# Interface mutations in a minibinder against a Blastococcus protein-tyrosine-phosphatase

Target phosphatase: MSTYPQQTTAKVLFVCTGNICRSAAAERLLRAWTADGDLRVEARSAGTQARPGRPMHPRTERALARHGVRADGFASRRLSDADVDWADLVLTMTGEHRDEVAGISPRGLQKVFTVMEAAALAQTLGQDWSPDSAHRRGAELAQALGEARARYARSRGPQFDVPDPIEGSSRVHAEAVDQIVTALELVFPLLEDRTPLSDETVRMPRIPPVPRPS

Starting binder, 93 residues: SEEKKKYKKKFKDDIEVLEDLLPMKYRLALESIKKGKLTPIEKKYLIDETKFIKKLLKKREKESKKLNDEEIKEIIKSVKEEIKELLDLVYSQ

Structure prediction before any mutation:
């Protein structure tokens, strides 16, 4: 533990349907990655159709464990407008989830992105990412991603969805978790006041590039 | 009833949030036009986002008819006019 309180830079809400696979894994990944730093990202998750109180899906939990992250004590939650209000940044697994978030809370419209869209847009920020302060870092990132979305306009579509692994094999769950890991590796450093990831990390497959304006 | 009053307030607040989003998109359009024409990418973005706001408004309008509240009707009318003005601006480019 540091000798000083960890400063919260962002409140991030992850959203999927059931809150037992994709968004559950994303929450635990971010919590684990922020646990030891001087700067903290607060992560929550919820599901648009979740039954509250359910544990993470066992195949998702196994996939998460391969990344060194534990699911102990996880319990699913139903998405509410209070969750959207709490968040600086809302990261959904599909475009349909984005629409559902905005339908529940229109305030979310300016801060909601699919996780893969956010990762693709994050790659466009580069040297222009110059946040003012740690405590507003999440809100500043949401604004920058919104401006990038407006400039690059092709970040919507099924290629930015993380498919639902619920009916799939352990391999399908692992692939969904790996996609989420790859996307969050591009977003999380921006919340920690870091330079966007290097060319090595940009070469990772499965994040559709945002085309440059004509 | 008190539940009905709380429900009306939520609808009014939601509609007002939708209205507040439109001036930002209008400003974006005007700034881009000032620099030249809207690019096809900017045009698509503005159309898609404004139509999505229109869709959300339509859902709220349908749900609000039970409330029969004149203030809500007036706000919805105002937002519809703003949406039309923004789309007219974008399509004129």
């Amino acid at each position: 533990m540091s000798t000083y309180p960890q400063q919260t830079t962002a409140k991030v809400l992850f959203v999927c349907t059931g809150n037992i696979c994709r968004s559950a894994a994303a929450e635990r990944l971010l919590r684990a990655w922020t646990a030891d730093g001087d700067l903290r990202v607060e992560a929550r998750s919820a599901g648009t159709q979740a039954r509250p109180g359910r544990p993470m899906h066992p195949r998702t939990e196994r996939a998460l464990a391969r990344h060194g992250v534990r699911a102990d004590g996880f319990a699913s939650r139903r998405l509410s407008d209070a969750d959207v209000d709490w968040a600086d940044l809302v990261l959904t697994m599909t475009g349909e989830h984005r629409d559902e978030v905005a339908g529940i809370s229109p305030r979310g419209l300016q801060k909601v992105f699919t996780v893969m869209e956010a990762a693709a847009l994050a790659q466009t920020l580069g040297q222009d990412w110059s946040p003012d302060s740690a405590h507003r870092r999440g809100a500043e990132l949401a604004q920058a991603l919104g401006e990038a979305r407006a400039r690059y306009a092709r970040s919507r579509g099924p290629q930015f969805d993380v498919p639902d692994p619920i009916e799939g094999s352990s391999r399908v769950h692992a692939e969904a978790v790996d996609q989420i890991v790859t996307a969050l590796e591009l977003v999380f450093p921006l919340l920690e006041d870091r330079t966007p990831l290097s060319d090595e990390t940009v070469r990772m497959p499965r994040i559709p590039p945002v085309p440059r304006p004509s | 009833s008190e539940e009905k009053k709380k429900y009306k307030k939520k609808f009014k607040d939601d509609i007002e949030v939708l209205e507040d989003l439109l001036p930002m998109k209008y400003r974006l359009a005007l700034e881009s036009i000032k620099k030249g024409k809207l690019t096809p990418i900017e045009k698509k973005y503005l159309i898609d986002e404004t139509k999505f706001i229109k869709k959300l408004l339509k859902k709220r309008e349908k749900e609000s008819k039970k409330l029969n509240d004149e203030e809500i009707k007036e706000i919805i009318k105002s937002v519809k006019e703003e949406i039309k003005e923004l789309l007219d601006l974008v399509y004129s480019q």

The target site is mostly helical and centres on two stretches, Arg98 to Gln110 and Glu147 to Arg156, which mix arginines with nonpolar side chains. All structures and effects are computed predictions, with nothing measured in the laboratory. Each mutant is compared with the template, the best design so far. The first template is the starting binder, which cannot be placed reliably on the target. Mutations always refer to the binder.

## 1. Asp14 to Ala and Ile41 to Ser

With these mutations in place, the modelled binder appears to underperform the template. They remove a charge from helix 1 and a hydrophobic side chain from helix 2, but neither design docks clearly enough to explain the loss.

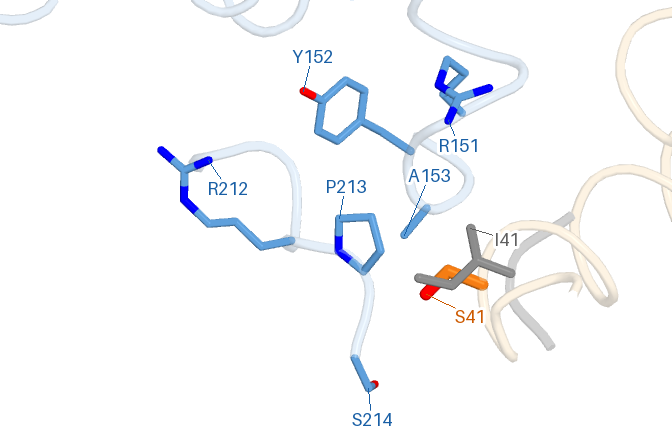
Ile41 to Ser (old side chain gray, new orange) near target Arg151 to Ala153 and Arg212 to Ser214 (blue). Throughout, dashed lines are the polar contacts of just the one model drawn; the text follows the consensus of the predictions, so the two can differ.

## 2. Leu18 to Asn and Leu21 to Glu

Here the pair lowers predicted binding. Two helix 1 leucines become polar together, and with the placement still uncertain, no contact accounts for the result.

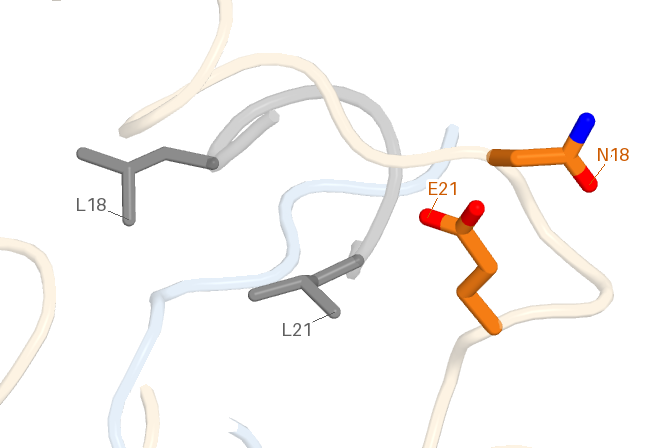
Leu18 to Asn and Leu21 to Glu, with the old binder overlaid on the new pose and no target residue in range.

## 3. Asp14 to Met

With Met14, the binder is expected to bind less tightly. No reliable pose emerges, although both mutants lacking Asp14 fare worse, suggesting that its carboxylate is useful.

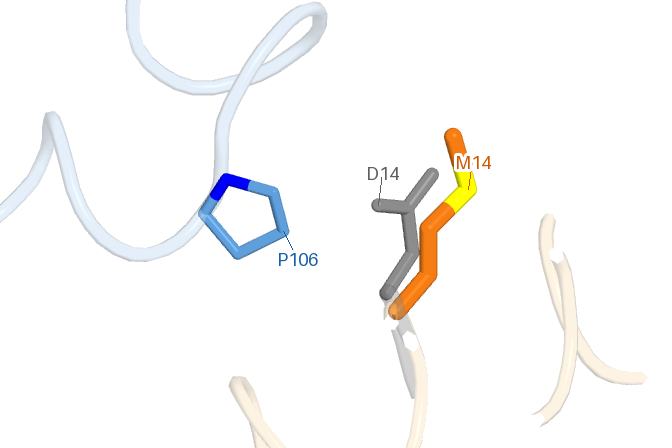
Asp14 to Met near target Pro106.

## 4. Leu18 to Ile and Met24 to Gln

With both helix 1 mutations in place, the binder appears to roughly match the template in predicted binding. Its position remains unresolved, and neither mutation is kept.

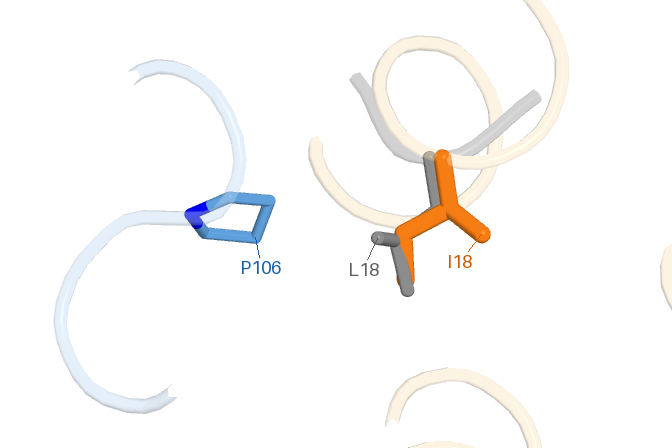
Leu18 to Ile near target Pro106.

## 5. Leu18 to Arg

Here arginine lowers computed binding. A long, charged side chain may suit this position poorly, but there are no dependable contacts to confirm it.

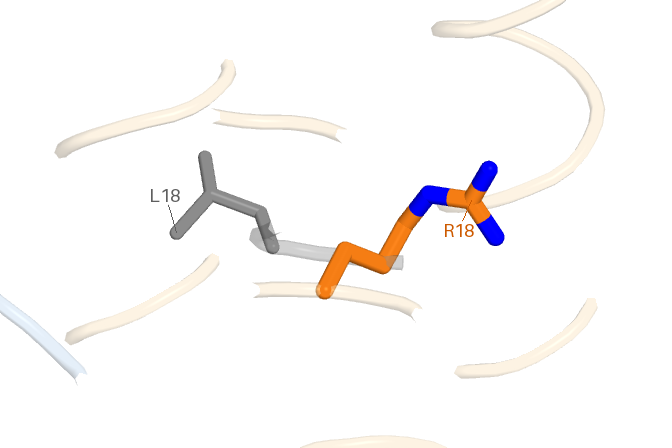
Leu18 to Arg, with the old binder overlaid on the new pose and no target residue nearby.

## 6. Leu21 to Glu

With Glu21, the binder is expected to bind more tightly, and this mutant becomes the template. A defined pose appears, in which Glu21 lies against target Leu109 and hydrogen bonds to target Gln110, a bond the leucine side chain cannot make. The same mutation is present in mutant 2, which implicates Asn18 in that loss.

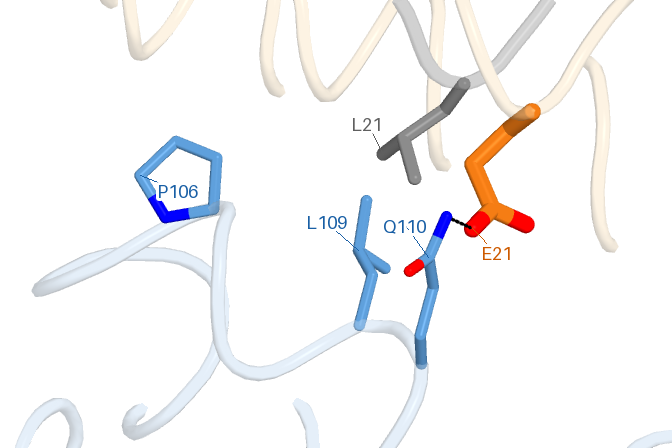
Leu21 to Glu with target Pro106, Leu109 and Gln110.

## 7. Leu56 to Met

With Met56 in place, the modelled binder appears weaker than the template. Leu56, on helix 2, rests on target Ala102 and Leu109, whereas the mutant has no clear placement. Branched leucine probably fits this nonpolar patch better than flexible methionine.

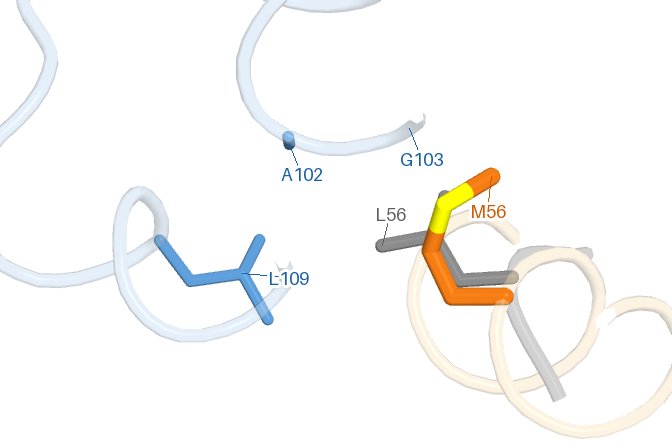
Leu56 to Met with target Ala102, Gly103 and Leu109.

## 8. Met24 to Leu and Ile41 to Glu

Here the pair raises predicted binding, and both are kept. Position 24 makes no persistent target contact before or after, and Glu41 loses the contact Ile41 makes with target Ala153. Elsewhere, binder Lys10 and Asp13 settle against target Arg107, and binder Asp14 hydrogen bonds to its backbone, although Asp13 loses its salt bridge to it. The benefit may be indirect and cannot be assigned to either mutation.

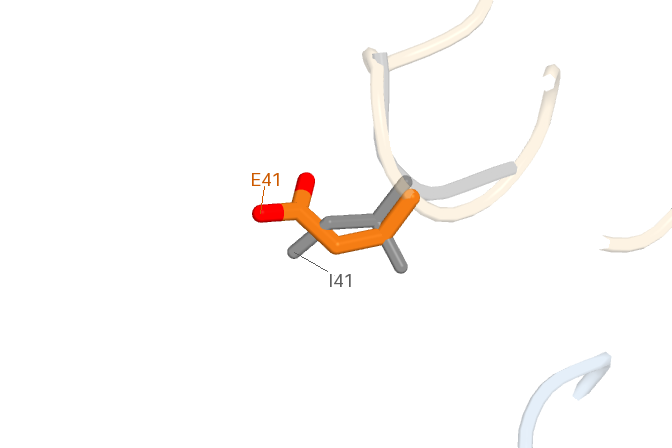
Ile41 to Glu, with the old binder overlaid on the new pose and no target residue close enough to draw.

## 9. Leu18 to Val and Arg60 to Lys

With these mutations, the binder is expected to bind far less tightly. Leu18 and Arg60 meet target Pro106 from helices 1 and 2, and shortening both leaves no reliable pose. Packing around this proline seems important, though either mutation could be responsible.

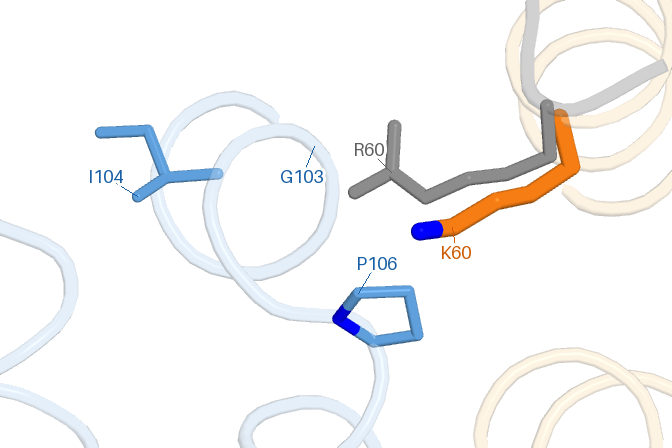
Arg60 to Lys with target Gly103, Ile104 and Pro106.

## 10. Leu28 to Ala and Ile75 to Met

With this pair in place, the modelled binder appears to outbind the template and replaces it. On helix 1, Leu28 only grazes target Ala150 and Ala153, while Ala28 sits against target Arg151. Position 75, on helix 3, has no lasting target contact in either form, and binder Glu49 loses its salt bridge to target Arg98. Alanine may allow a closer approach, but its effect is not isolated.

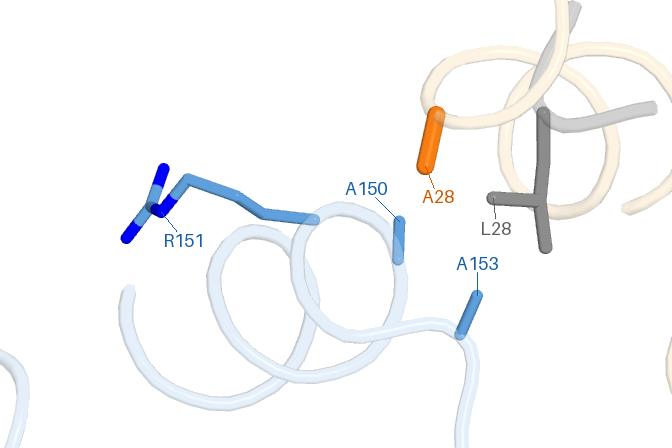
Leu28 to Ala with target Ala150, Arg151 and Ala153.

## 11. Leu18 to Met and Leu56 to Val

Here the pair sharply lowers predicted binding. Met18 still touches target Pro106, but position 56 trades target Ala102 for Pro106. Binder Lys59 loses its hydrogen bond to the backbone of target Gly103, while Glu49 regains its salt bridge. Valine may be too short to replace leucine, although Met18 could also contribute.

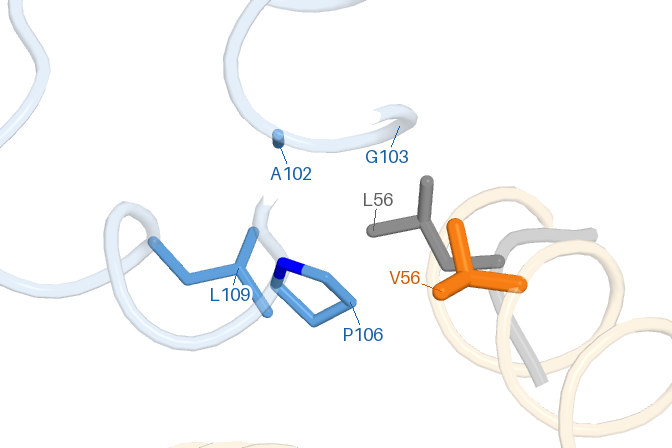
Leu56 to Val with target Ala102, Gly103, Pro106 and Leu109.

## 12. Tyr45 to Phe

With Phe45, the binder is expected to bind less tightly. Tyr45, on helix 2, covers target Ala153 and Arg154, whereas phenylalanine reaches only Ala153. In this template, removing the hydroxyl seems to cost useful packing.

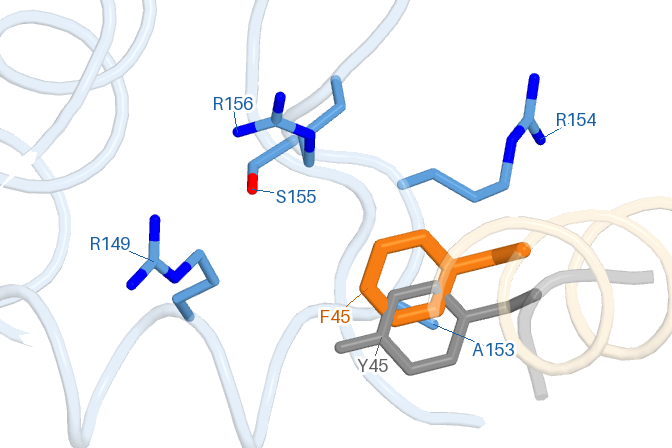
Tyr45 to Phe with target Arg149 and Ala153 to Arg156.

## 13. Lys10 to Leu

With Leu10 in place, the modelled binder appears to fall short of the template. Lys10, on helix 1, forms salt bridges with target Asp81 and Asp85 and lies along target Arg107 despite their like charges. Leucine merely brushes Arg107. The lost ion pairs probably outweigh both the relief of repulsion and the return of the binder's Glu49 salt bridge.

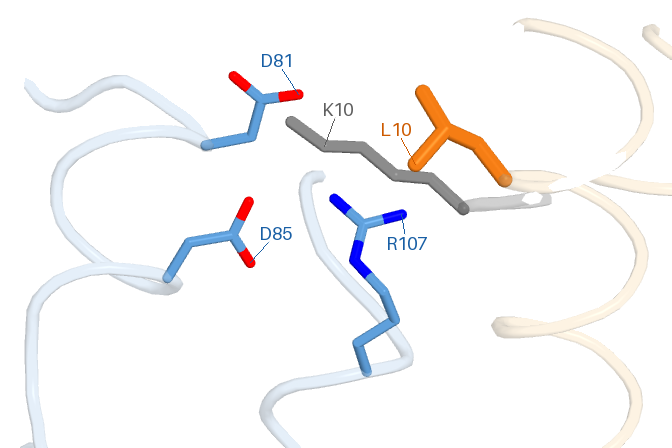
Lys10 to Leu with target Asp81, Asp85 and Arg107.

## 14. Phe52 to Asp

Here aspartate greatly lowers computed binding. Phe52, on helix 2, presses against target Asp99 and Ala102, and the mutant no longer docks reliably. Likely causes are the loss of the ring and a new negative charge beside Asp99.

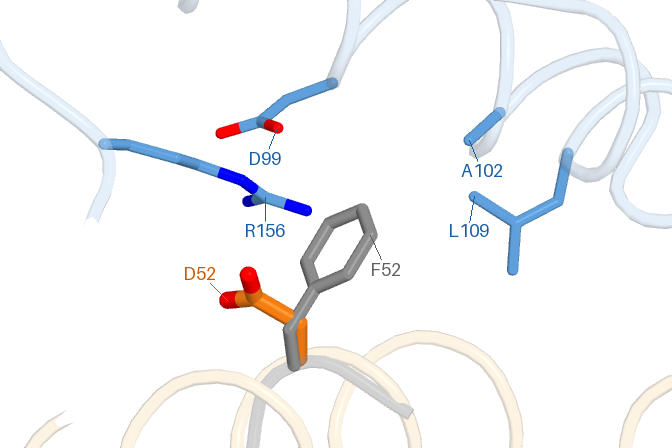
Phe52 to Asp, overlaid on the template's pose, with target Asp99, Ala102, Leu109 and Arg156.

## 15. Leu46 to Phe and Arg60 to Val

With these helix 2 mutations, the binder is expected to bind more tightly, and both carry forward. Val60 keeps the contact with target Pro106 while removing a positive charge near target Arg107, plausibly easing repulsion. Position 46 makes no consistent target contact before or after. The pose also shifts and binder Glu49 again pairs with target Arg98, so neither mutation can be credited alone.

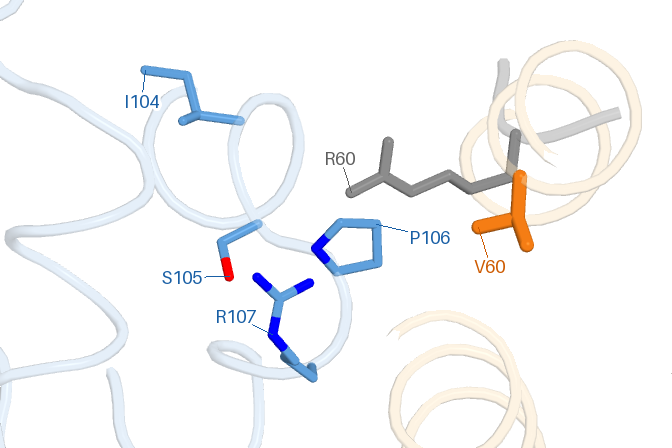
Arg60 to Val with target Ile104 to Arg107.

## 16. Lys25 to Tyr

With Tyr25 in place, the modelled binder appears to outbind the template, and the mutation is kept. Lys25, on helix 1, has no stable target partner, whereas tyrosine lies against target Ala150. Its ring probably adds nonpolar contact over this small residue.

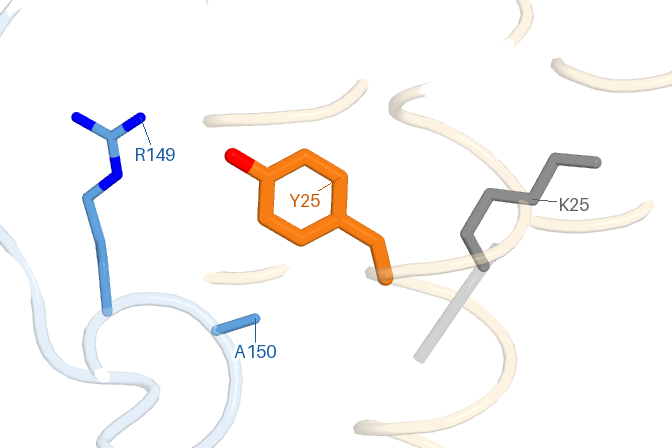
Lys25 to Tyr with target Arg149 and Ala150.

## 17. Tyr45 to Phe

Here phenylalanine raises predicted binding and is kept. Tyr45 touches target Ala153 and Arg154 and hydrogen bonds to the backbone of target Arg149. Phe45 gives up that bond but retains both contacts and adds packing against target Arg149 and Ala150. The reversal from mutant 12 suggests that the intervening mutations and shifted pose let the ring seat more fully.

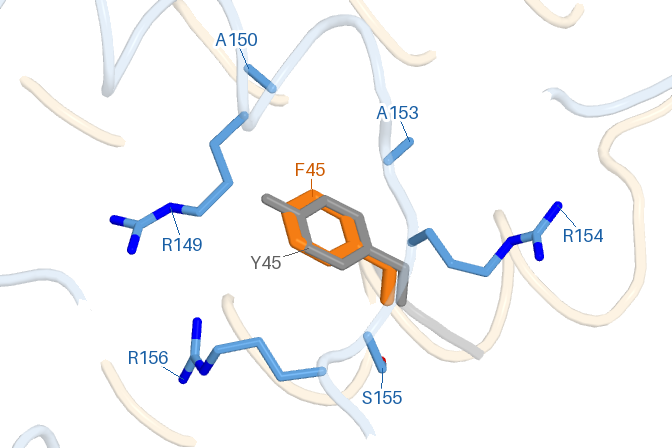
Tyr45 to Phe with target Arg149, Ala150 and Ala153 to Arg156.

## The resulting design and what the target favors

Mutant 17 is the best design, with a confidently modelled interface and far better predicted binding than the start. It carries Glu21, Leu24, Tyr25, Ala28, Glu41, Phe45, Phe46, Val60 and Met75.

Final binder: SEEKKKYKKKFKDDIEVLEDELPLYYRAALESIKKGKLTPEEKKFFIDETKFIKKLLKKVEKESKKLNDEEIKEMIKSVKEEIKELLDLVYSQ

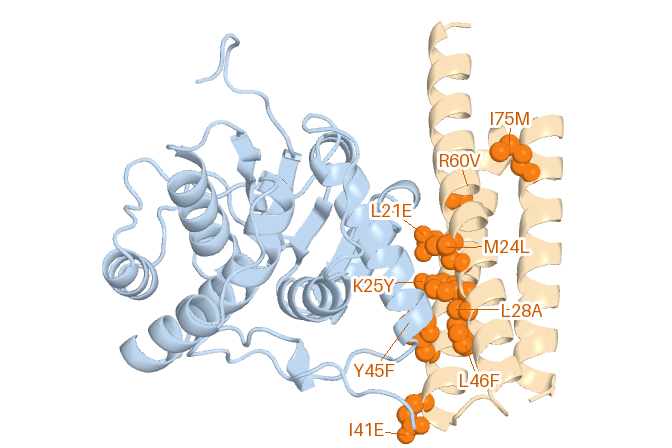
The final complex, with the target pale blue, the binder pale orange and mutated side chains as orange spheres.

The predictions favor a nonpolar centre, with binder Phe52 and Leu56 over target Ala102 and Leu109, and binder Leu18 and Val60 around target Pro106. Beside it, they favor aromatic rings at binder positions 25 and 45, covering target Ala150 and Ala153. Whether position 45 prefers tyrosine or phenylalanine depends on the surrounding design.

Around this centre they favor charged side chains: binder Lys10 toward target Asp81, binder Asp14 toward target Arg107, and binder Glu21 beside target Gln110. The salt bridge from binder Glu49 to target Arg98 accompanies both gains and losses, making it a poor guide.

The predictions disfavor removing the charges at binder positions 10 and 14, placing polar residues at 18 or aspartate at 52, and reshaping Leu56, even conservatively.